# A minibinder against the hydrolase BaeB

Target sequence: MQGFHIPAAPPLYTNTFLLISDAGHAVVIDPAAEVDSYDEILKQHNATLTTILCTHGHYDHVGSAAALKAEWNATLYCEKADLAGDRMYPLSAADCGYTEGEQIAVDELRFTVWHTPGHTPGSVVLLCGEHLFCGDTLFAGSIGRTDLEGGSSAQMADSLRKLAQLPIPRETQVLPGHGEFSTFGAELDNNYYIRSALRGGNDIF

Starting binder: MSKYPEGSVVINAEEDDDYVTVYYKDEDGDEHSLTVDKSDPNVTIENGYIYVLDDDGDEYVFQYIREI

Here is the predicted structure of the unmutated complex.
Amino acid sequence: MQGFHIPAAPPLYTNTFLLISDAGHAVVIDPAAEVDSYDEILKQHNATLTTILCTHGHYDHVGSAAALKAEWNATLYCEKADLAGDRMYPLSAADCGYTEGEQIAVDELRFTVWHTPGHTPGSVVLLCGEHLFCGDTLFAGSIGRTDLEGGSSAQMADSLRKLAQLPIPRETQVLPGHGEFSTFGAELDNNYYIRSALRGGNDIF
Amino acid sequence: MSKYPEGSVVINAEEDDDYVTVYYKDEDGDEHSLTVDKSDPNVTIENGYIYVLDDDGDEYVFQYIREI
């Protein structure tokens, strides 16, 4: 398998990802870059986009989802709680939501899904191999804001406690929706918000 | 203000200690490479993008698409 980091345009520079199986079946995560960025890589690898995984439904993560779904006849995943069809949550529908702990398989690519509400009510994290795609739940040294529509600091605190106890190896790369990459072990050891959540309470802010 | 060159699509990039090489396809479908010196004052690399100022002061912007 091959994986690519594809940054979306300024000013938010959303981190987006394209994974391609050995058989040439591809998955895009948070398709916020321009369609042509994904199409060119797919063509270079003789690959077909089959699956679109949104970590959450905010506008800066889903901008090309509908177009890619239509072009490739791909299956679009986004949790129903994030499908408002408005300015902040522009998707009004998806083919699938997520089931806690499920594995979504595209050949050898296996995505384990956990719900992590807080930044949005429909936020999830996706573990595939040595990569944790955590959207705007966890950043390098920080977390997603919880004060936007549907956000909850209490849910985020619960989600961080849950995340810290999940069977995620410490060497796993943390691939957030924004900012730099890190490792899960470094976040467990040093992320103020995780450590605050583990000490208890919902006042981690 | 910052945009891809018209008709160009980035294919991939390679990086070493001193340089980044971007591979892109132009509007005619021809493939090109551009190697930039990370210390060049006309080059800025930030937030997954490479910004290059040309002689006319126009800014070319390339996605820094890389393998993970």
């Amino acid at each position: 398998m091959q994986g690519f980091h594809i940054p979306a345009a300024p000013p938010l520079y959303t981190n987006t990802f394209l994974l391609i199986s050995d058989a040439g079946h591809a998955v895009v995560i948070d398709p916020a870059a321009e369609v042509d960025s994904y199409d060119e890589i797919l063509k270079q690898h003789n690959a077909t986009l089959t699956t679109i995984l949104c970590t959450h439904g905010h506008y800066d993560h889903v901008g090309s989802a509908a177009a890619l779904k239509a072009e490739w006849n791909a299956t679009l995943y986004c949790e129903k709680a994030d499908l408002a069809g408005d300015r902040m949550y522009p998707l009004s529908a998806a083919d699938c939501g997520y089931t806690e702990g499920e594995q979504i398989a595209v050949d050898e690519l296996r995505f384990t899904v956990w719900h992590t509400p807080g930044h949005t009510p429909g936020s999830v994290v996706l573990l595939c191999g040595e990569h944790l795609f955590c959207g705007d739940t966890l950043f390098a040294g920080s977390i997603g804001r919880t004060d936007l529509e549907g956000g909850s600091s209490a849910q985020m605190a619960d989600s961080l406690r849950k995340l810290a106890q999940l069977p995620i190896p410490r060497e796993t790369q943390v691939l957030p929706g924004h900012g730099e990459f890190s490792t899960f072990g470094a976040e467990l050891d040093n992320n103020y918000y995780i450590r605050s959540a583990l000490r208890g309470g919902n006042d981690i802010f | 203000m910052s945009k891809y060159p018209e008709g160009s699509v980035v294919i991939n990039a390679e990086e070493d200690d001193d340089y980044v090489t971007v591979y892109y396809k132009d509007e005619d479908g021809d493939e090109h490479s551009l190697t930039v010196d990370k210390s060049d004052p006309n080059v800025t690399i930030e937030n997954g993008y490479i910004y290059v100022l040309d002689d006319d002061g126009d800014e070319y912007v390339f996605q820094y698409i890389r393998e993970i």

The target was BaeB, a probable zinc-dependent hydrolase of polyketide biosynthesis. The site ran along its N-terminal strand and the following loop, from Gln2 to Tyr13, flanked by a helix bearing Asp36 to Gln44 and a pocket around Phe17 and His131. All structures and outcomes here were computed predictions, not laboratory measurements. Each mutant changed the 68-residue binder and was compared with the working design, the best so far.

## The last strand and the C-terminus

The first mutant had arginine in place of Gln63, which hydrogen-bonded to the target's Ser37 and Pro7 backbone. This neither helped nor hurt predicted binding. Arginine kept those bonds and added a salt bridge to the target's Glu34, but contacts lost elsewhere along the helix may have offset it.

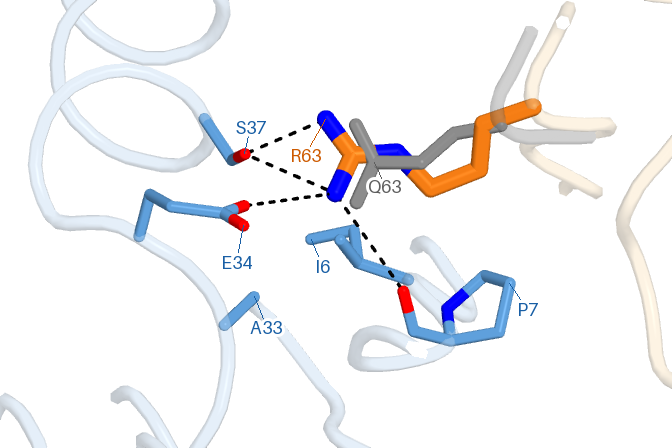
Arginine (orange) in place of Gln63 (gray), with the target's Pro7, Glu34 and Ser37 in blue. Dashes in these pictures mark polar contacts in a single prediction; some don't hold up in repeat predictions, and the text doesn't count them.

Next came valine in place of Ile68, which lay against the target's Gly3, Phe4, His5, Phe17, His131 and Phe133. The change was neutral for modelled binding. Valine lost the last three, reached the target's Phe181 and kept a backbone hydrogen bond to Gly3, so a smaller branched hydrophobe apparently sufficed.

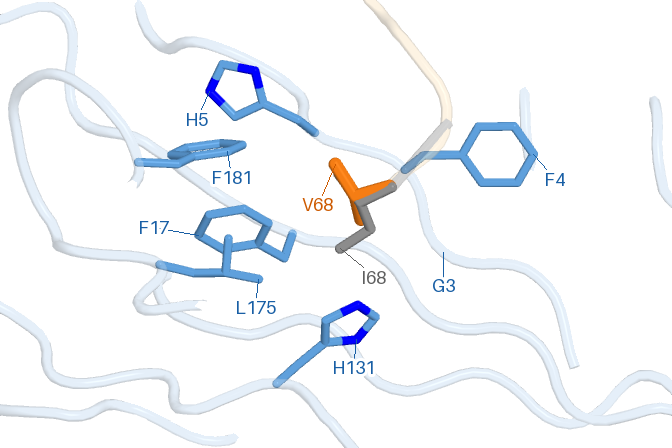
Valine in place of Ile68, near the target's Gly3, Phe4, His5 and Phe181.

Aspartate in place of Glu31, which only grazed the target's Gln44, came with valine in place of Gln63. This sequence was predicted to bind about as tightly. Asp31 made no lasting contact, and Val63 rested on the target's Pro7 without hydrogen bonds, suggesting that glutamine's were dispensable.

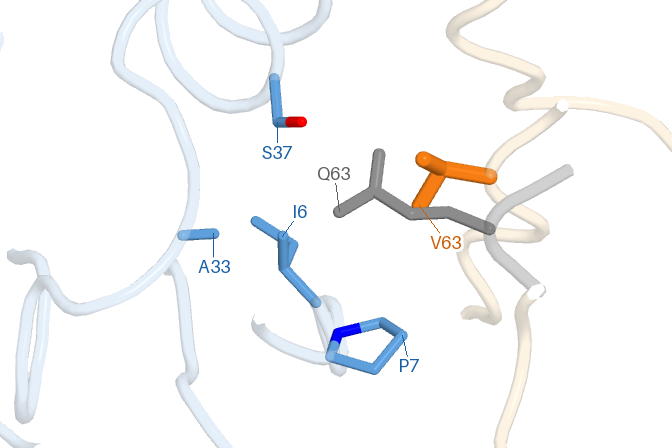
Valine in place of Gln63, beside the target's Pro7 and Ser37.

With glutamine in place of Ile68, the pocket residue, the mutant was predicted to be a far weaker binder than the working design. It could not be placed reliably. A polar amide probably gave up water without finding good partners among the pocket's rings.

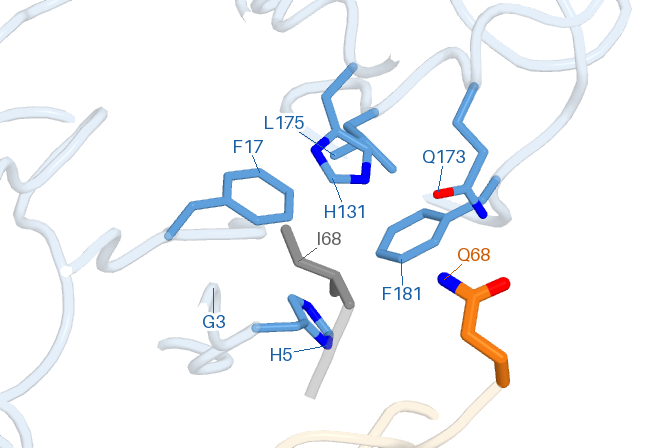
Glutamine in place of Ile68, near the target's Phe17, His131 and Phe181.

## The loops and the central strands

Leucine in place of Asn47, which touched the target's Tyr13, was paired with phenylalanine in place of Arg66, whose backbone bonded to the target's His5. Together they compromised predicted affinity. The pose became uncertain, and neither change could be singled out.

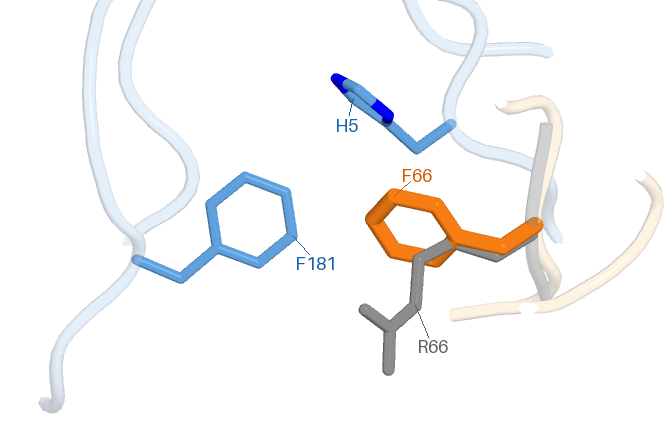
Phenylalanine in place of Arg66, near the target's His5 and Phe181.

Glutamate in place of Gln63 came with valine in place of Ile65, which lay against the target's Ile6 and Ile41. The computed verdict was destabilizing, with no dependable pose. Repulsion between glutamate and the target's nearby Glu34 was plausible but unproven.

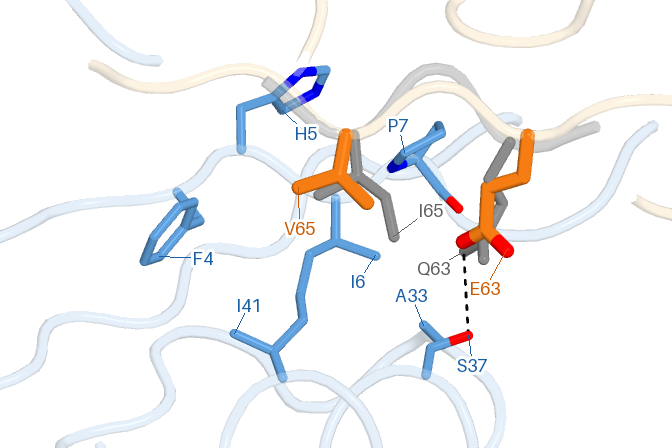
Glutamate in place of Gln63 and valine in place of Ile65, near the target's Ile6, Pro7, Ser37 and Ile41.

Threonine in place of Tyr4 altered a loop residue with no lasting target contact. Modelled binding was neither helped nor hurt, probably because threonine also stayed clear of the interface.

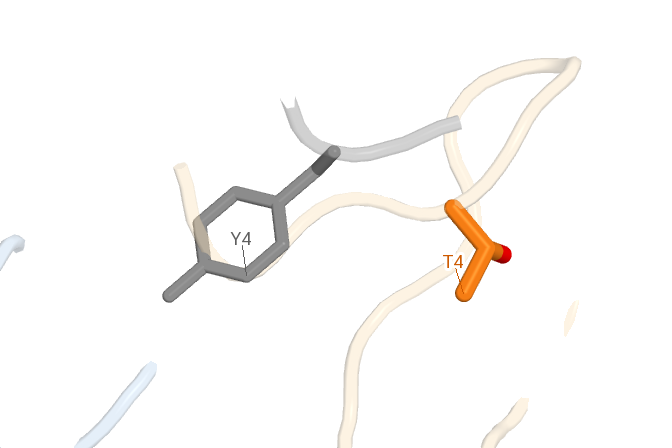
Threonine in place of Tyr4, with no target residue close enough to draw.

One mutant combined phenylalanine in place of Tyr49, glutamate in place of Gln63 and alanine in place of Ile68. Tyr49 had hydrogen-bonded to the target's backbone from Pro7 to Ala9 and leaned on Pro10 and Tyr13. The combination was highly unfavorable for predicted binding and left the pose unresolved. Losing the hydroxyl, adding charge and underfilling the pocket could each have contributed.

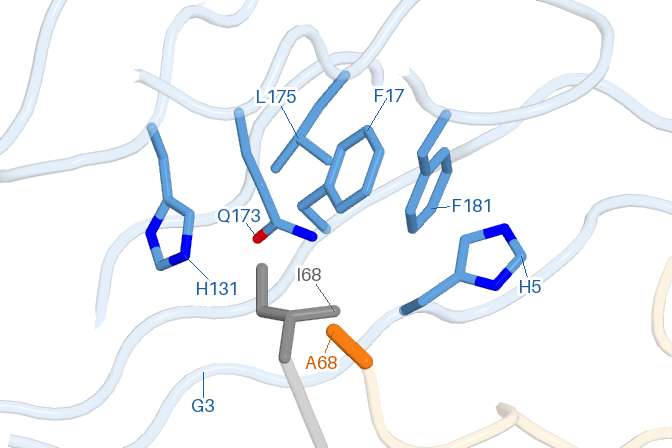
Alanine in place of Ile68, near the target's Phe17, His131 and Phe181.

## The helix face and the tail

Isoleucine in place of Lys25, which formed a salt bridge with the target's Glu40, accompanied valine in place of Ile65. This sequence was predicted to bind more tightly and became the working design. Ile25 met the target's Glu40 and Gln44, Val65 retained only Ile6, and the binder's Ile11 gained the target's Glu40 and Ile41. Closer nonpolar packing may have outweighed the salt bridge, though neither change was tested alone. Valine's presence here also cast suspicion on Glu63 in their earlier pairing.

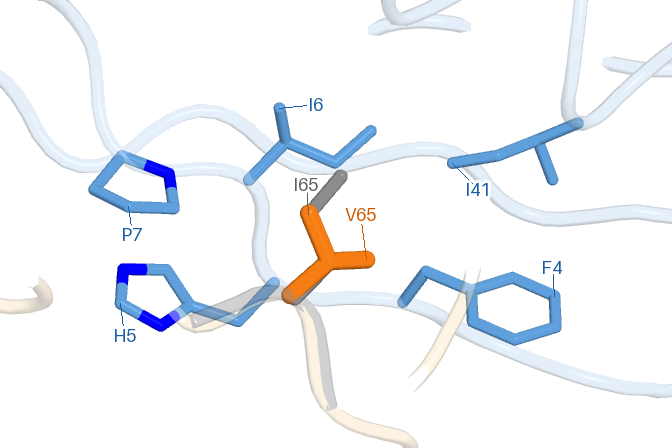
Valine in place of Ile65, near the target's Ile6 and Ile41.

Leucine in place of Ile68, in the pocket, gave an equivalent binder by prediction and was not kept. It traded the target's Phe133 for Leu175 and retained the other contacts, again suggesting tolerance of different branched shapes.

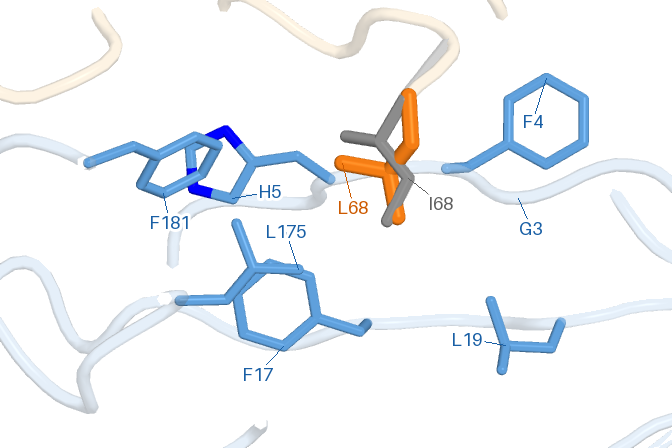
Leucine in place of Ile68, near the target's Phe4, Phe17 and Leu175.

Methionine in place of Ile11, on the target's helix, came with methionine in place of Glu67, which hydrogen-bonded to the target's Gln2 and touched Phe4. The pair lowered predicted affinity. Met11 lost steady contact with the helix, while Met67 kept Phe4 but lost the hydrogen bond; either loss might explain the result.

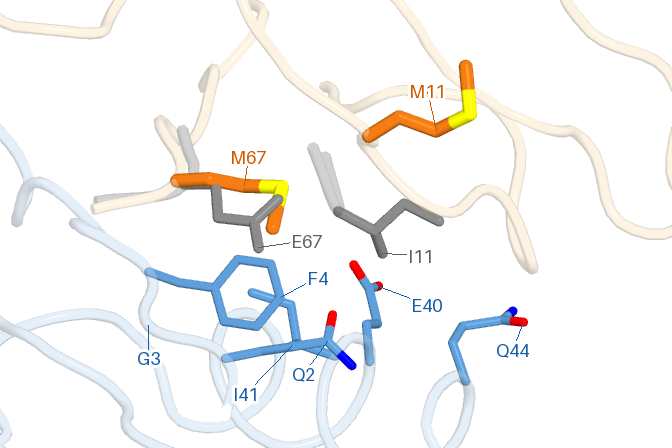
Methionines in place of Ile11 and Glu67, near the target's Gln2, Phe4, Glu40, Ile41 and Gln44.

Lysine in place of Tyr64 changed a loop residue that only brushed the target's His5 and Pro7. The computed verdict was stabilizing, and Lys64 joined the working design. The contacts did not explain why: lysine was equally peripheral, and the binder's Tyr49 and Ile68 let go of the target's Ala9 and Phe4, respectively.

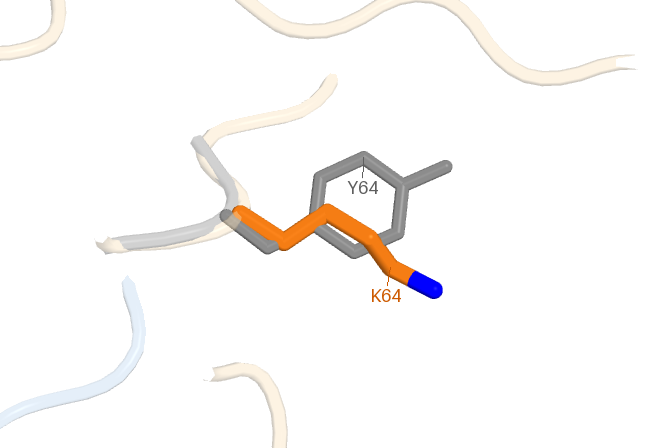
Lysine in place of Tyr64, with no target residue close enough to draw.

## The first strand and the pocket

Glutamine in place of Asn12, which grazed the target's Phe4, hurt predicted binding severely. Gln12 made no lasting contact, and the contacts just lost by Tyr49 and Ile68 returned. The interface offered no explanation, although an effect on the binder's own fold was conceivable.

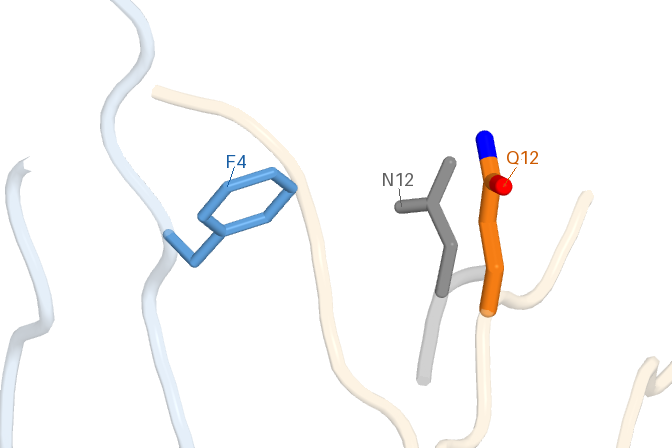
Glutamine in place of Asn12, near the target's Phe4.

Serine in place of Ala13 and lysine in place of Leu34, both without steady target contacts, came with leucine in place of Ile68 in the pocket. The set was favorable for modelled binding and was carried forward. Leu68 gained the target's Phe4, Leu175 and Phe181 while losing His5 and Phe133. Since leucine alone had been neutral earlier, the gain may have involved the new background or Ser13 and Lys34, although these stayed off the interface.

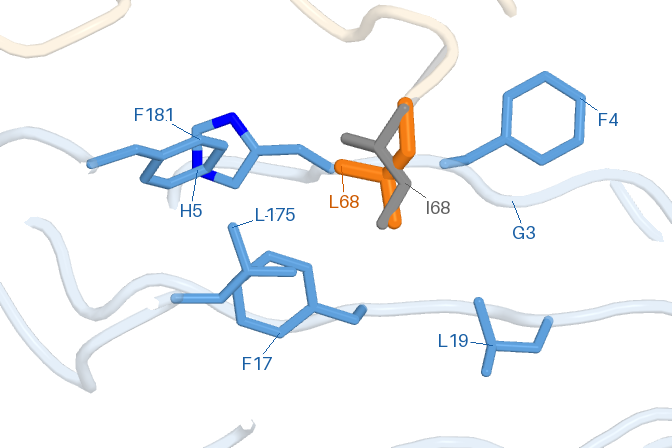
Leucine in place of Ile68, among the target's Phe4, Phe17, Leu175 and Phe181.

Valine in place of Ile11 on the helix face, phenylalanine in place of Asn47 beside the target's Tyr13, and arginine in place of Leu68 were tried together. This sequence was predicted to bind far more loosely, without a settled pose. A charge at the hydrophobic pocket was the likeliest cause, given the result with Gln68, but was not isolated.

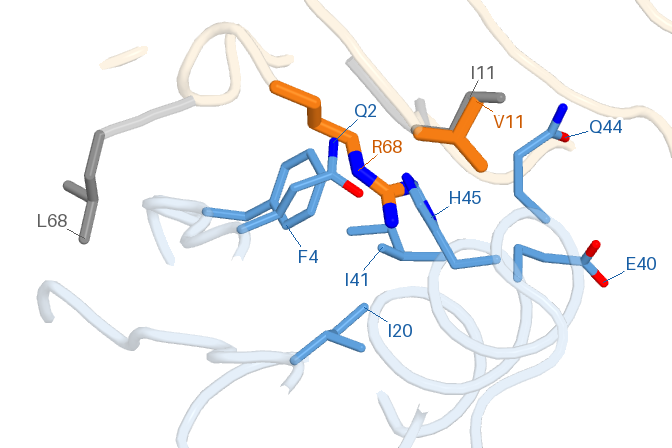
Valine in place of Ile11 and arginine in place of Leu68, with the target's Gln2, Phe4, Glu40, Ile41 and Gln44.

Arginine in place of Val9, which rested on the target's Asp36 and Glu40, gave a weaker predicted binder. Arginine kept both contacts and added a salt bridge to Asp36. Perhaps that exposed ion pair could not repay the cost of ordering a long side chain.

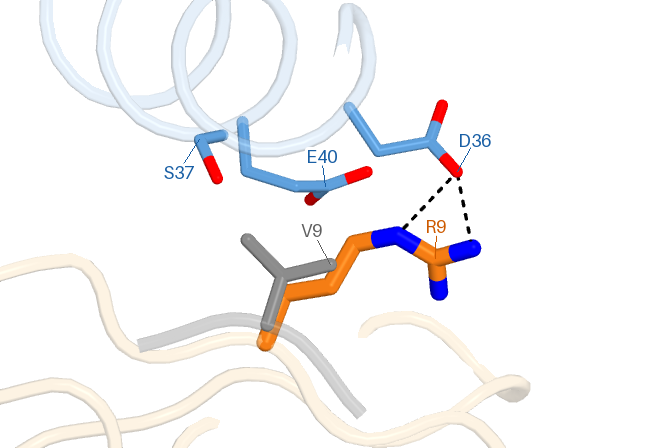
Arginine in place of Val9, beside the target's Asp36, Ser37 and Glu40.

Glutamine in place of Glu67, the partner of the target's Gln2 and Phe4, spared predicted affinity and was not adopted. Both interactions survived, suggesting that the charge was unnecessary.

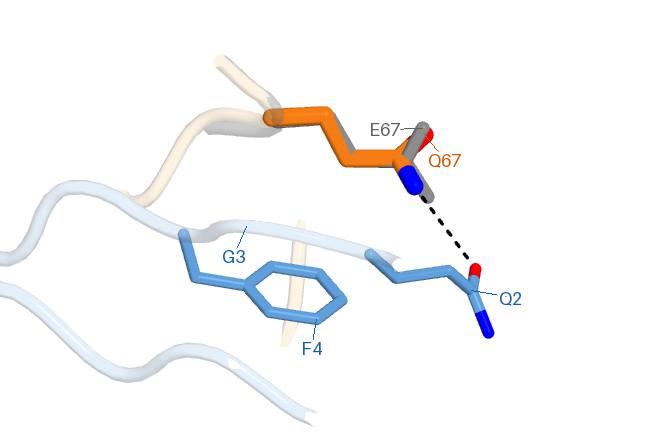
Glutamine in place of Glu67, beside the target's Gln2 and Phe4.

## The interface as a whole

The best design carried Ser13, Ile25, Lys34, Lys64, Val65 and Leu68. Its modelled interface was confident, and its predicted binding far better than the start's.

Final binder: MSKYPEGSVVINSEEDDDYVTVYYIDEDGDEHSKTVDKSDPNVTIENGYIYVLDDDGDEYVFQKVREL

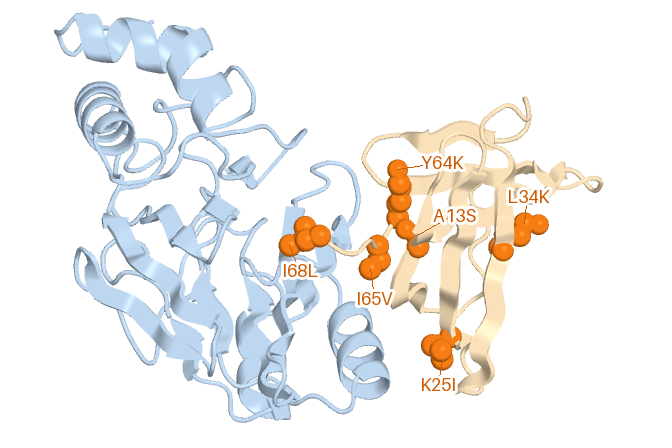
The final complex, with the target pale blue, the binder pale orange and changed side chains as orange spheres.

The predictions favored a binder tail whose residues 66 and 68 made backbone hydrogen bonds to the target's His5 and Gly3, ending in a branched hydrophobe near the target's Phe17 and His131. Leucine, isoleucine and valine served there; glutamine and, in combinations, alanine and arginine fared badly. Binder position 67 accepted glutamate or glutamine as a partner for the target's Gln2.

Along the target's Pro7 to Tyr13, the models retained Tyr49 and Asn47, though neither was changed alone. Position 63 was tolerant, but glutamate appeared only in poorer mutants. Against the target's helix and Ile6, the predictions favored compact aliphatic residues at binder positions 9, 11 and 65, and new salt bridges brought no net gain. They also favored keeping Asn12 and Lys64, for reasons the contacts left open. Ile25 had no steady contact in the final model, so its role remained uncertain.